# Mutating a minibinder against a gammaproteobacterial iron transporter

The target was an iron transporter from Gammaproteobacteria, possibly a single domain of it.

Target sequence: MHGMEINAVYIQPVLMAPMLPGMGEADIHLEADIHATKDNQHGFGEGAWIPYLTISYTISKADGSWSTMGTFMPMSASDGPHYASNIKLDGVGKYQVSYHIDPPPRAGYYRHTDKETGVAKWWTPIDLTWNFTYLGYGKKGGY

Starting design, a 94-residue minibinder: RRDIYRAVRLARRRARRRARRGRRRLRRSDSDYRLYRYRIRPRGGRRVYTIYARVTRDGEIAEAYSEVGGRRRVFLSSDDDDLDVDEDLFEVEQ

Folding the sequences together gives this model.
């Protein structure tokens, strides 16, 4: 999509710096992993992480009884940079997650537009949806 | 990172096929998931991804994950995820 592969994944909650209020009471560390495909038209090589995205999320239970929303933070981990947040869920069950993704100019990112070095116009904001079943994984180790 | 996501998509496709075929030959469990394990290597690479797919009796994917060092990475799915994988780029063991 738009020269990007967009993936959603979660792991157990992690420790971060800075640790903001509520982050220590999370059930998952939800990630948006976004990397350039070979046909990217914005100057990113295949596999490159896409910086300067503004990503918000909404998570709801499939039965409609609960929802939450927030914004991902960019961060580094031992396996590379990504967008993520620690998130408190509402128990085991089926959930739907929606990401709203704004293109890099919202975060102040420029592009060249001249004939010799210019890149394509940015896409309009993207909305993507995933589903998952949370099975109640416990904390592990020091988290 | 891109190869693991494609491996997960391939594992999901294989697990769905396997669950559908096995439905008639296995005892039914009303609440049980069947856990399938796939070892998937991108052709030309040395990295092997071990992907677990937990499927219902009806062949729906309840979860797909990998584990490294006791940490589970759980991959979310969309309706279009399984349509994007080129199986010719991978070698698959059960």
């Amino acid at each position: 999509m738009h020269g990007m592969e967009i993936n959603a994944v979660y792991i157990q909650p992690v420790l971060m710096a800075p640790m903001l209020p509520g982050m220590g009471e999370a059930d998952i560390h939800l990630e948006a992993d976004i990397h350039a495909t070979k046909d990217n038209q914005h100057g990113f090589g295949e596999g490159a992480w896409i910086p300067y995205l503004t990503i918000s999320y909404t998570i709801s239970k499939a039965d409609g009884s609960w929802s939450t929303m927030g914004t991902f933070m960019p961060m580094s981990a031992s396996d590379g940079p990504h967008y993520a947040s620690n998130i408190k869920l509402d128990g085991v069950g089926k959930y739907q997650v929606s990401y709203h993704i704004d293109p890099p100019p919202r975060a102040g990112y420029y592009r060249h537009t001249d004939k010799e070095t210019g890149v394509a116009k940015w896409w309009t904001p993207i909305d993507l949806t995933w589903n998952f079943t949370y099975l109640g994984y416990g904390k592990k180790g020091g988290y | 990172r891109r190869d693991i996501y494609r491996a997960v998509r391939l594992a999901r496709r294989r697990a769905r096929r396997r669950a559908r075929r096995g439905r008639r030959r296995l005892r039914r469990s009303d609440s049980d998931y069947r856990l399938y394990r796939y070892r998937i290597r991108p052709r030309g690479g040395r990295r092997v991804y071990t992907i677990y797919a937990r499927v219902t009796r009806d062949g729906e994917i309840a979860e797909a994950y990998s584990e490294v060092g006791g940490r589970r990475r759980v991959f979310l799915s969309s309706d279009d995820d399984d349509l994007d994988v080129d199986e010719d780029l991978f070698e698959v063991e059960q």

All structures and binding effects described here were computed, not measured.

The binder's fourth strand and following loop lay along the target's strands, with backbone hydrogen bonds from binder Val74, Leu76 and Ser77 to target Tyr10, Ala8 and Asn131, respectively. Binder Leu76 sat among largely hydrophobic side chains. Nearby, the binder's first helix presented Tyr5 to target Asp33, while its Arg6 and Arg9 formed salt bridges with target Glu5.

## Candidate 1: R2E and Y5H

Binder Arg2, in the opening loop, formed a salt bridge with target Glu46. Binder Tyr5 touched target Asn7 and Val9 and hydrogen-bonded to Asp33. The pair left predicted binding essentially unchanged, and the starting sequence remained the working design. Glu2 rested against target Gly47, while binder Arg6 switched from target Glu5 to Glu46. His5 lost target Val9 but kept the Asp33 hydrogen bond, suggesting that another hydrogen-bonding ring could serve here.

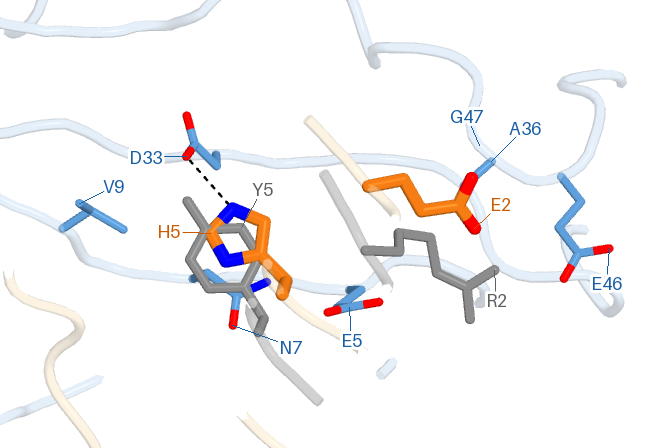
R2E and Y5H near target Asn7, Asp33, Glu46 and Gly47, with old side chains gray, new ones orange and target residues blue. Each close-up shows one of several predicted models, with close polar atoms joined by dashes; the text goes by what most predictions agree on, which may be fewer bonds.

## Candidate 2: S29A

Ser29, in a binder loop, had no consistent contact with the target. The mutation was predicted to boost binding and entered the working design. Ala29 made no lasting contact either, so the interface offers no explanation.

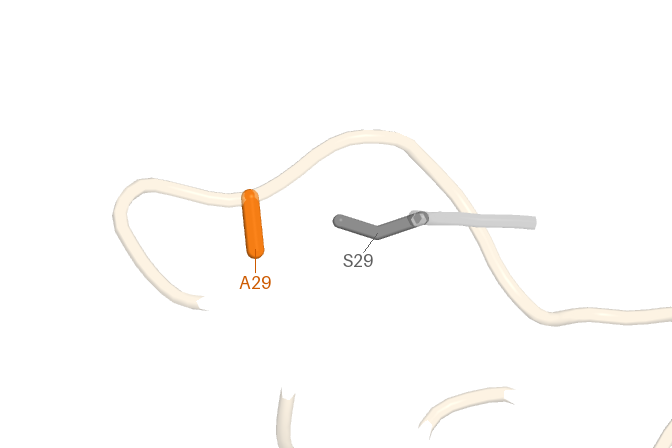
S29A, with the old binder laid onto the new pose and no target residue close enough to draw.

## Candidate 3: E63W and L76P

Glu63, on the binder's third strand, leaned against target Leu135. Binder Leu76 contacted target Ala8, Val9, Tyr10, Leu30, Val97, Trp130 and Phe132. This candidate ranked lower and was dropped. Trp63 met target Gly141 instead, while Pro76 lost Val9, Leu30, Val97 and the backbone bond to Ala8. Proline lacks an amide hydrogen and has little reach, a plausible cause, although the tryptophan may have contributed.

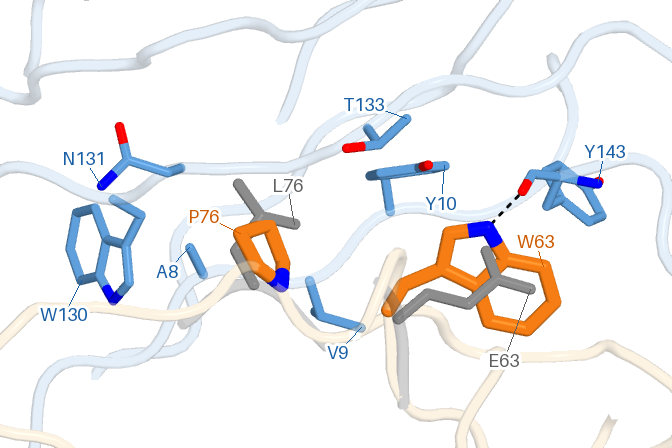
L76P and E63W near target Ala8, Tyr10, Trp130 and Thr133.

## Candidate 4: R72S and L76K

Arg72, on the binder's fourth strand, now lay against target Tyr143, and binder Leu76 occupied its hydrophobic pocket. The double mutant was predicted to bind far worse and was discarded. It could not be placed reliably on the target. Burying lysine's charge among nonpolar side chains was probably costly, but its effect cannot be separated from that of shortening Arg72.

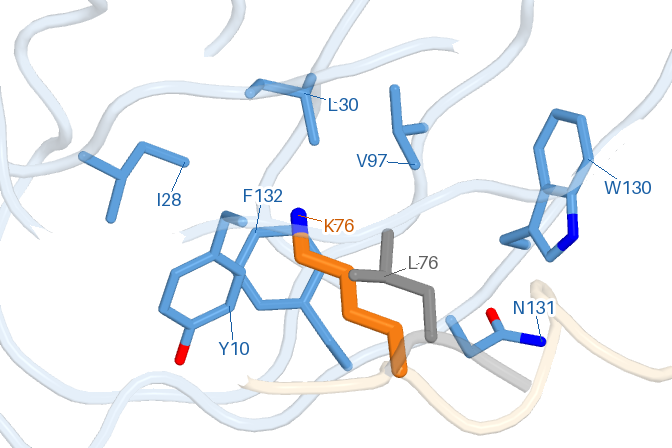
L76K laid onto the earlier design's pose, among target Tyr10, Leu30, Val97, Trp130 and Phe132.

## Candidate 5: Y5E and A62D

Binder Tyr5 hydrogen-bonded to target Asp33, while Ala62, on the binder's third strand, only grazed target Thr133. Together the mutations were predicted to diminish binding, and neither was kept. Glu5 of the binder hydrogen-bonded to target Asn7 but sat close to the target's own Glu5 and Asp33, making charge repulsion a likely factor. Asp62 remained peripheral, and binder Ser77 lost its backbone bond to target Asn131.

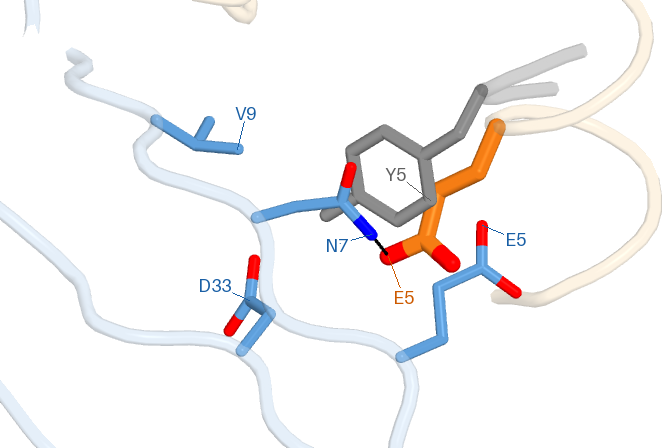
Y5E beside target Glu5, Asn7, Val9 and Asp33.

## Candidate 6: R72N and L76N

Asparagine replaced both binder Arg72, next to target Tyr143, and binder Leu76, next to target Trp130 and Phe132. The candidate ranked far lower and was set aside, with no dependable binding geometry. Asparagine is near leucine in size, but its polar amide would find few partners in that pocket. Again, the change at position 72 may share responsibility.

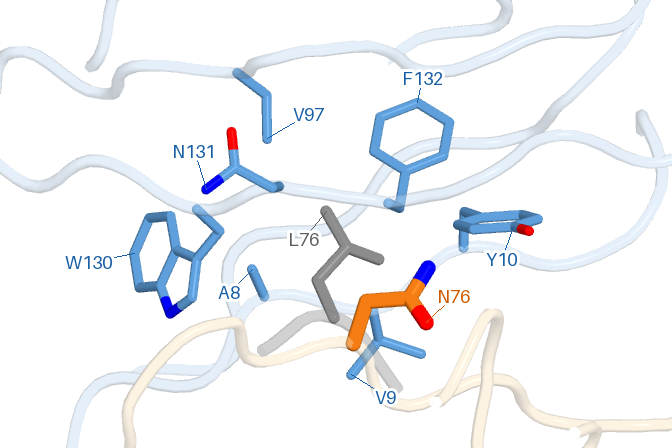
L76N among target Ala8, Tyr10, Val97, Trp130 and Phe132.

## Candidate 7: Y5I and R73L

Binder Tyr5 spanned target Asn7, Val9 and Asp33. Arg73, on the binder's fourth strand, lay across target Val9 and Ile11 and formed salt bridges with Glu31 and Asp79. Predicted binding fell sharply, so the working design stood. Ile5 touched only target Asn7, and Leu73 kept the hydrophobic contacts without the salt bridges. Both mutations removed partners for the target's acidic groups, which probably explains the loss.

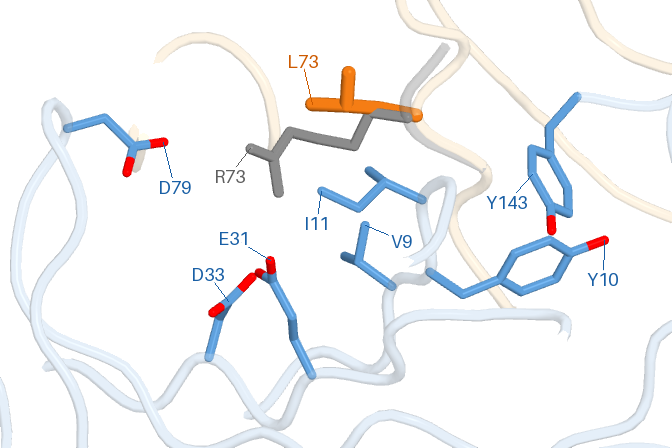
R73L near target Val9, Ile11, Glu31 and Asp79.

## Candidate 8: E63Q and Y65F

On the binder's third strand, Glu63 touched target Leu135, whereas Tyr65 had no persistent partner. This candidate was predicted to bind better and became the working design. Gln63 kept Leu135 and added a hydrogen bond to the backbone of target Thr133. Binder Ala62 also bonded to Thr133, and binder Tyr33 reached Leu135, while Phe65 stayed out of contact. Glutamine can donate a hydrogen bond where glutamate cannot, which may have helped, though neither mutation was tested alone.

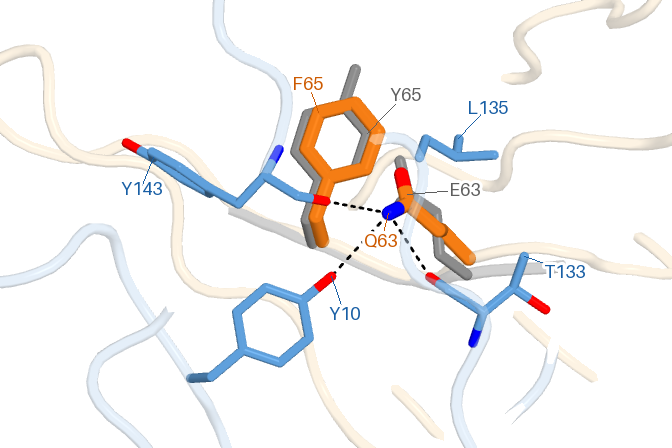
E63Q and Y65F with target Tyr10, Thr133, Leu135 and Tyr143.

## Candidate 9: E67V and L89D

Neither Glu67, on the binder's third strand, nor Leu89, in a binder loop, engaged the target consistently. The ranking hardly moved, and the mutations were not retained. Both new side chains stayed off the interface, and a new hydrogen bond from binder Arg72 to the backbone of target Gly142 brought no evident benefit.

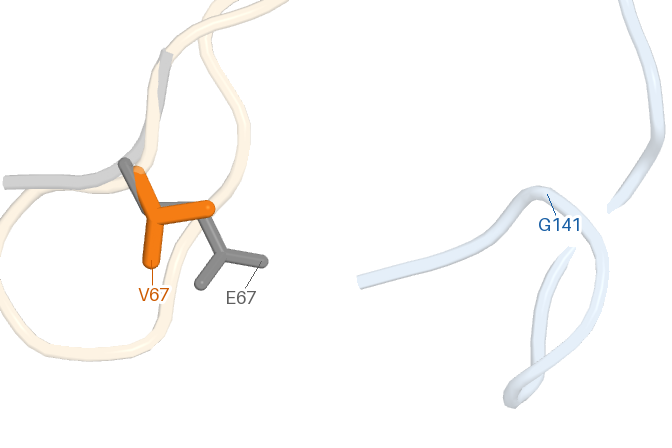
E67V near target Gly141.

## Candidate 10: A62L and R71L

Binder Ala62 hydrogen-bonded through its backbone to target Thr133, and Arg71, on the binder's fourth strand, rested against target Gln12. The two leucines were predicted to boost binding and joined the working design. Leu62 nestled against target Thr133 and Leu135, while Leu71 turned to target Ile11. Covering these nonpolar surfaces plausibly outweighed binder Arg73's lost salt bridge to target Glu31, although each leucine's share is unknown.

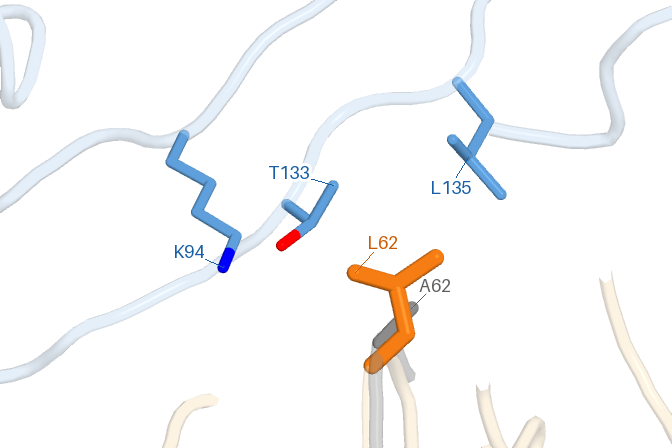
A62L beside target Lys94, Thr133 and Leu135.

## Candidate 11: L76Y

Binder Leu76, still backbone-bonded to target Ala8, was surrounded by target Val9, Tyr10, Leu30, Trp130, Asn131 and Phe132. Tyrosine was predicted to diminish binding severely and was not adopted. No credible arrangement of the complex emerged. This lone mutation showed that position 76 was sensitive by itself, probably because the pocket suits leucine's shape and cannot accommodate a long ring with a polar tip.

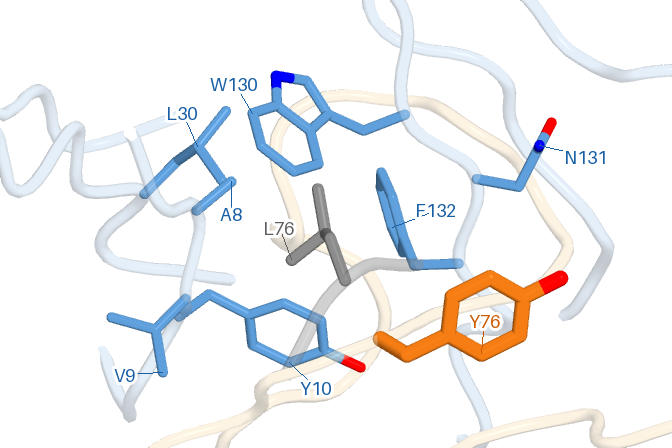
L76Y laid onto the earlier design's pose, among target Tyr10, Leu30, Trp130 and Phe132.

## Candidate 12: R54P

Arg54, on the binder's second strand, lay against target Leu135. The proline variant ranked lower and was not pursued. Pro54 no longer engaged the target, binder Leu62 lost target Thr133 and Leu135, and binder Gln63 traded Leu135 for Phe132. Proline interrupts strand hydrogen bonding, so it may have distorted the sheet that presented these residues.

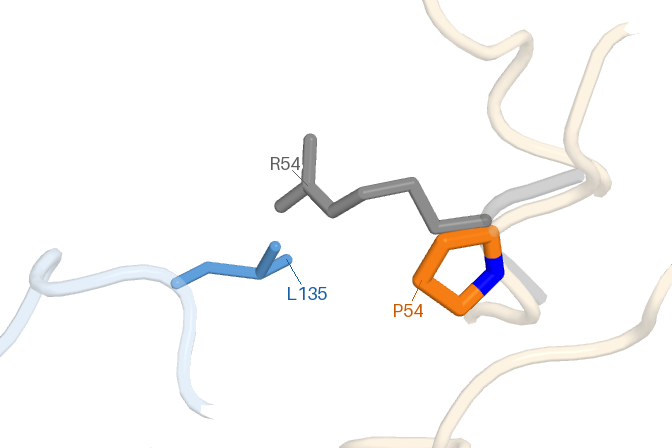
R54P near target Leu135.

## Candidate 13: Y5R

Binder Tyr5 still contacted target Asn7 and Val9 and hydrogen-bonded to Asp33. With arginine there, the design was predicted to bind worse, so tyrosine stayed. Arg5 swung toward target Glu5 and the Ile6 backbone, while binder Arg6 and Arg9 lost their salt bridges to Glu5. Positive charge apparently could not replace a ring holding Asp33, an interaction that histidine had preserved and glutamate and isoleucine had lost.

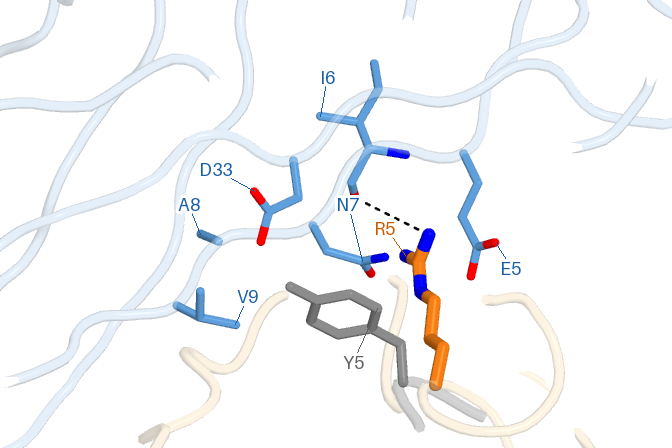
Y5R near target Glu5, Ile6, Asn7, Val9 and Asp33.

## Candidate 14: L76E and S77L

Binder Leu76 filled the pocket beside target Trp130, and its neighbor Ser77 hydrogen-bonded to the backbone of target Asn131. The candidate ranked far below the working design and was abandoned. Its position on the target was too uncertain to assign contacts. A buried carboxylate would be unfavorable at position 76, and removing the serine hydroxyl may have compounded the problem.

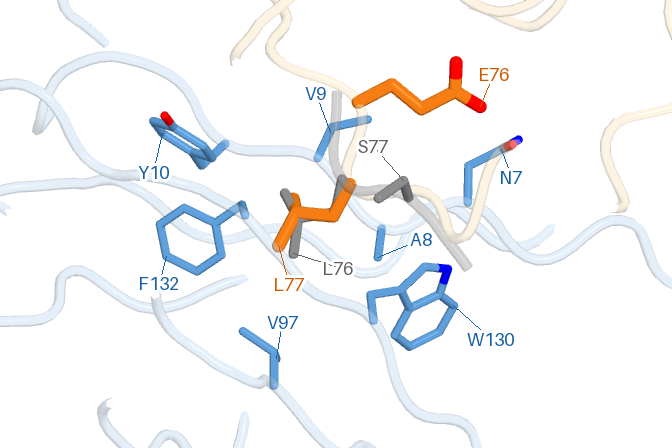
L76E and S77L near target Ala8, Tyr10, Trp130 and Phe132.

## Candidate 15: L71I

Leu71, on the binder's fourth strand, touched target Ile11. Isoleucine was predicted to bind about equally well, and leucine was retained. Ile71 met the same target residue, suggesting that this spot accepts either branching pattern.

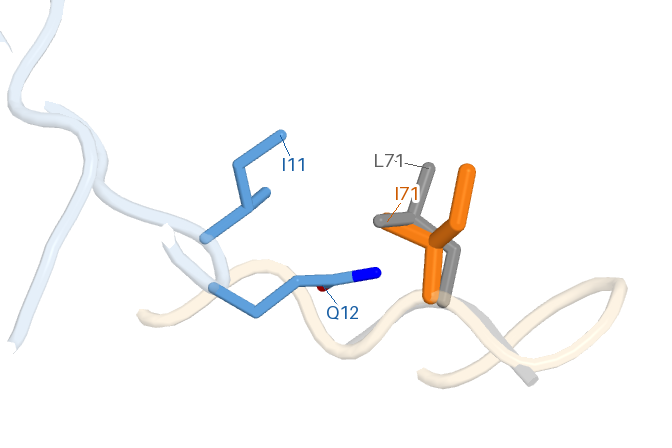
L71I beside target Ile11 and Gln12.

## Candidate 16: F75E

Phe75, also on the binder's fourth strand, covered target Val9. Glutamate was predicted to diminish binding greatly and was rejected. Glu75 only brushed target Asn7, Ala8 and Val9, although binder Arg73 regained its salt bridge to target Glu31. Exchanging a nonpolar cover for a charge beside the paired strands was the likely cost.

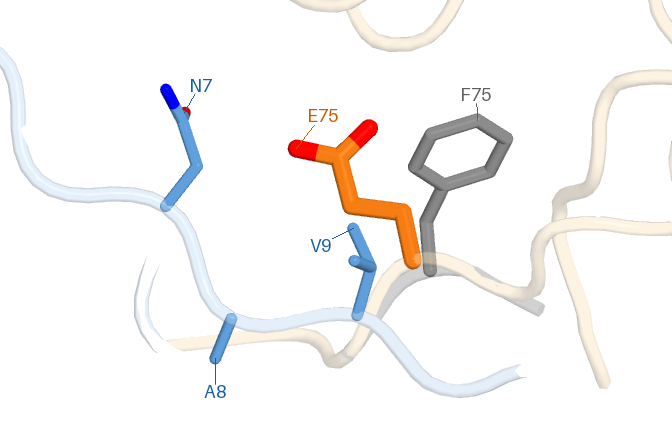
F75E near target Asn7, Ala8 and Val9.

## What this target favors

The best design overall was candidate 10, carrying S29A, A62L, E63Q, Y65F and R71L. It ranked far higher than the start, and its interface was predicted with confidence.

Final sequence: RRDIYRAVRLARRRARRRARRGRRRLRRADSDYRLYRYRIRPRGGRRVYTIYARVTRDGEILQAFSEVGGLRRVFLSSDDDDLDVDEDLFEVEQ

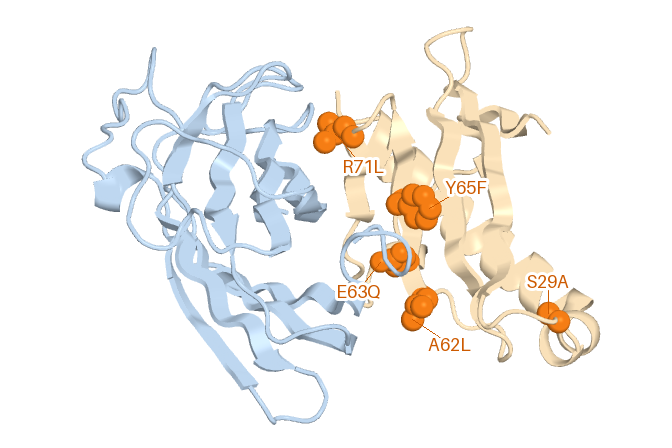
The whole final complex, with the target pale blue, the binder pale orange and side chains that differ from the start as orange spheres.

The predictions favor a binder whose Val74, Leu76 and Ser77 pair with the target backbone. They favor leucine at binder position 76, in the pocket formed by target Tyr10, Leu30, Trp130 and Phe132, and phenylalanine at 75, over target Val9. Every candidate that replaced either residue ranked lower.

Around that core, they favor leucine or isoleucine at binder position 71, against target Ile11. Near target Thr133 and Leu135, they favor leucine at 62 and glutamine at 63, though both arrived alongside other mutations. The target's acidic face appears best matched by a hydrogen-bonding ring at binder position 5, tyrosine or perhaps histidine, for Asp33. The best design also kept binder Arg6 and Arg9 against target Glu5, and Arg73 against Asp79. Alanine at binder position 29 was favored for reasons the contacts do not reveal.

The predictions argue against charged, polar or oversized side chains at binder position 76, glutamate at 75, proline at 54 or 76, and glutamate, isoleucine or arginine at 5.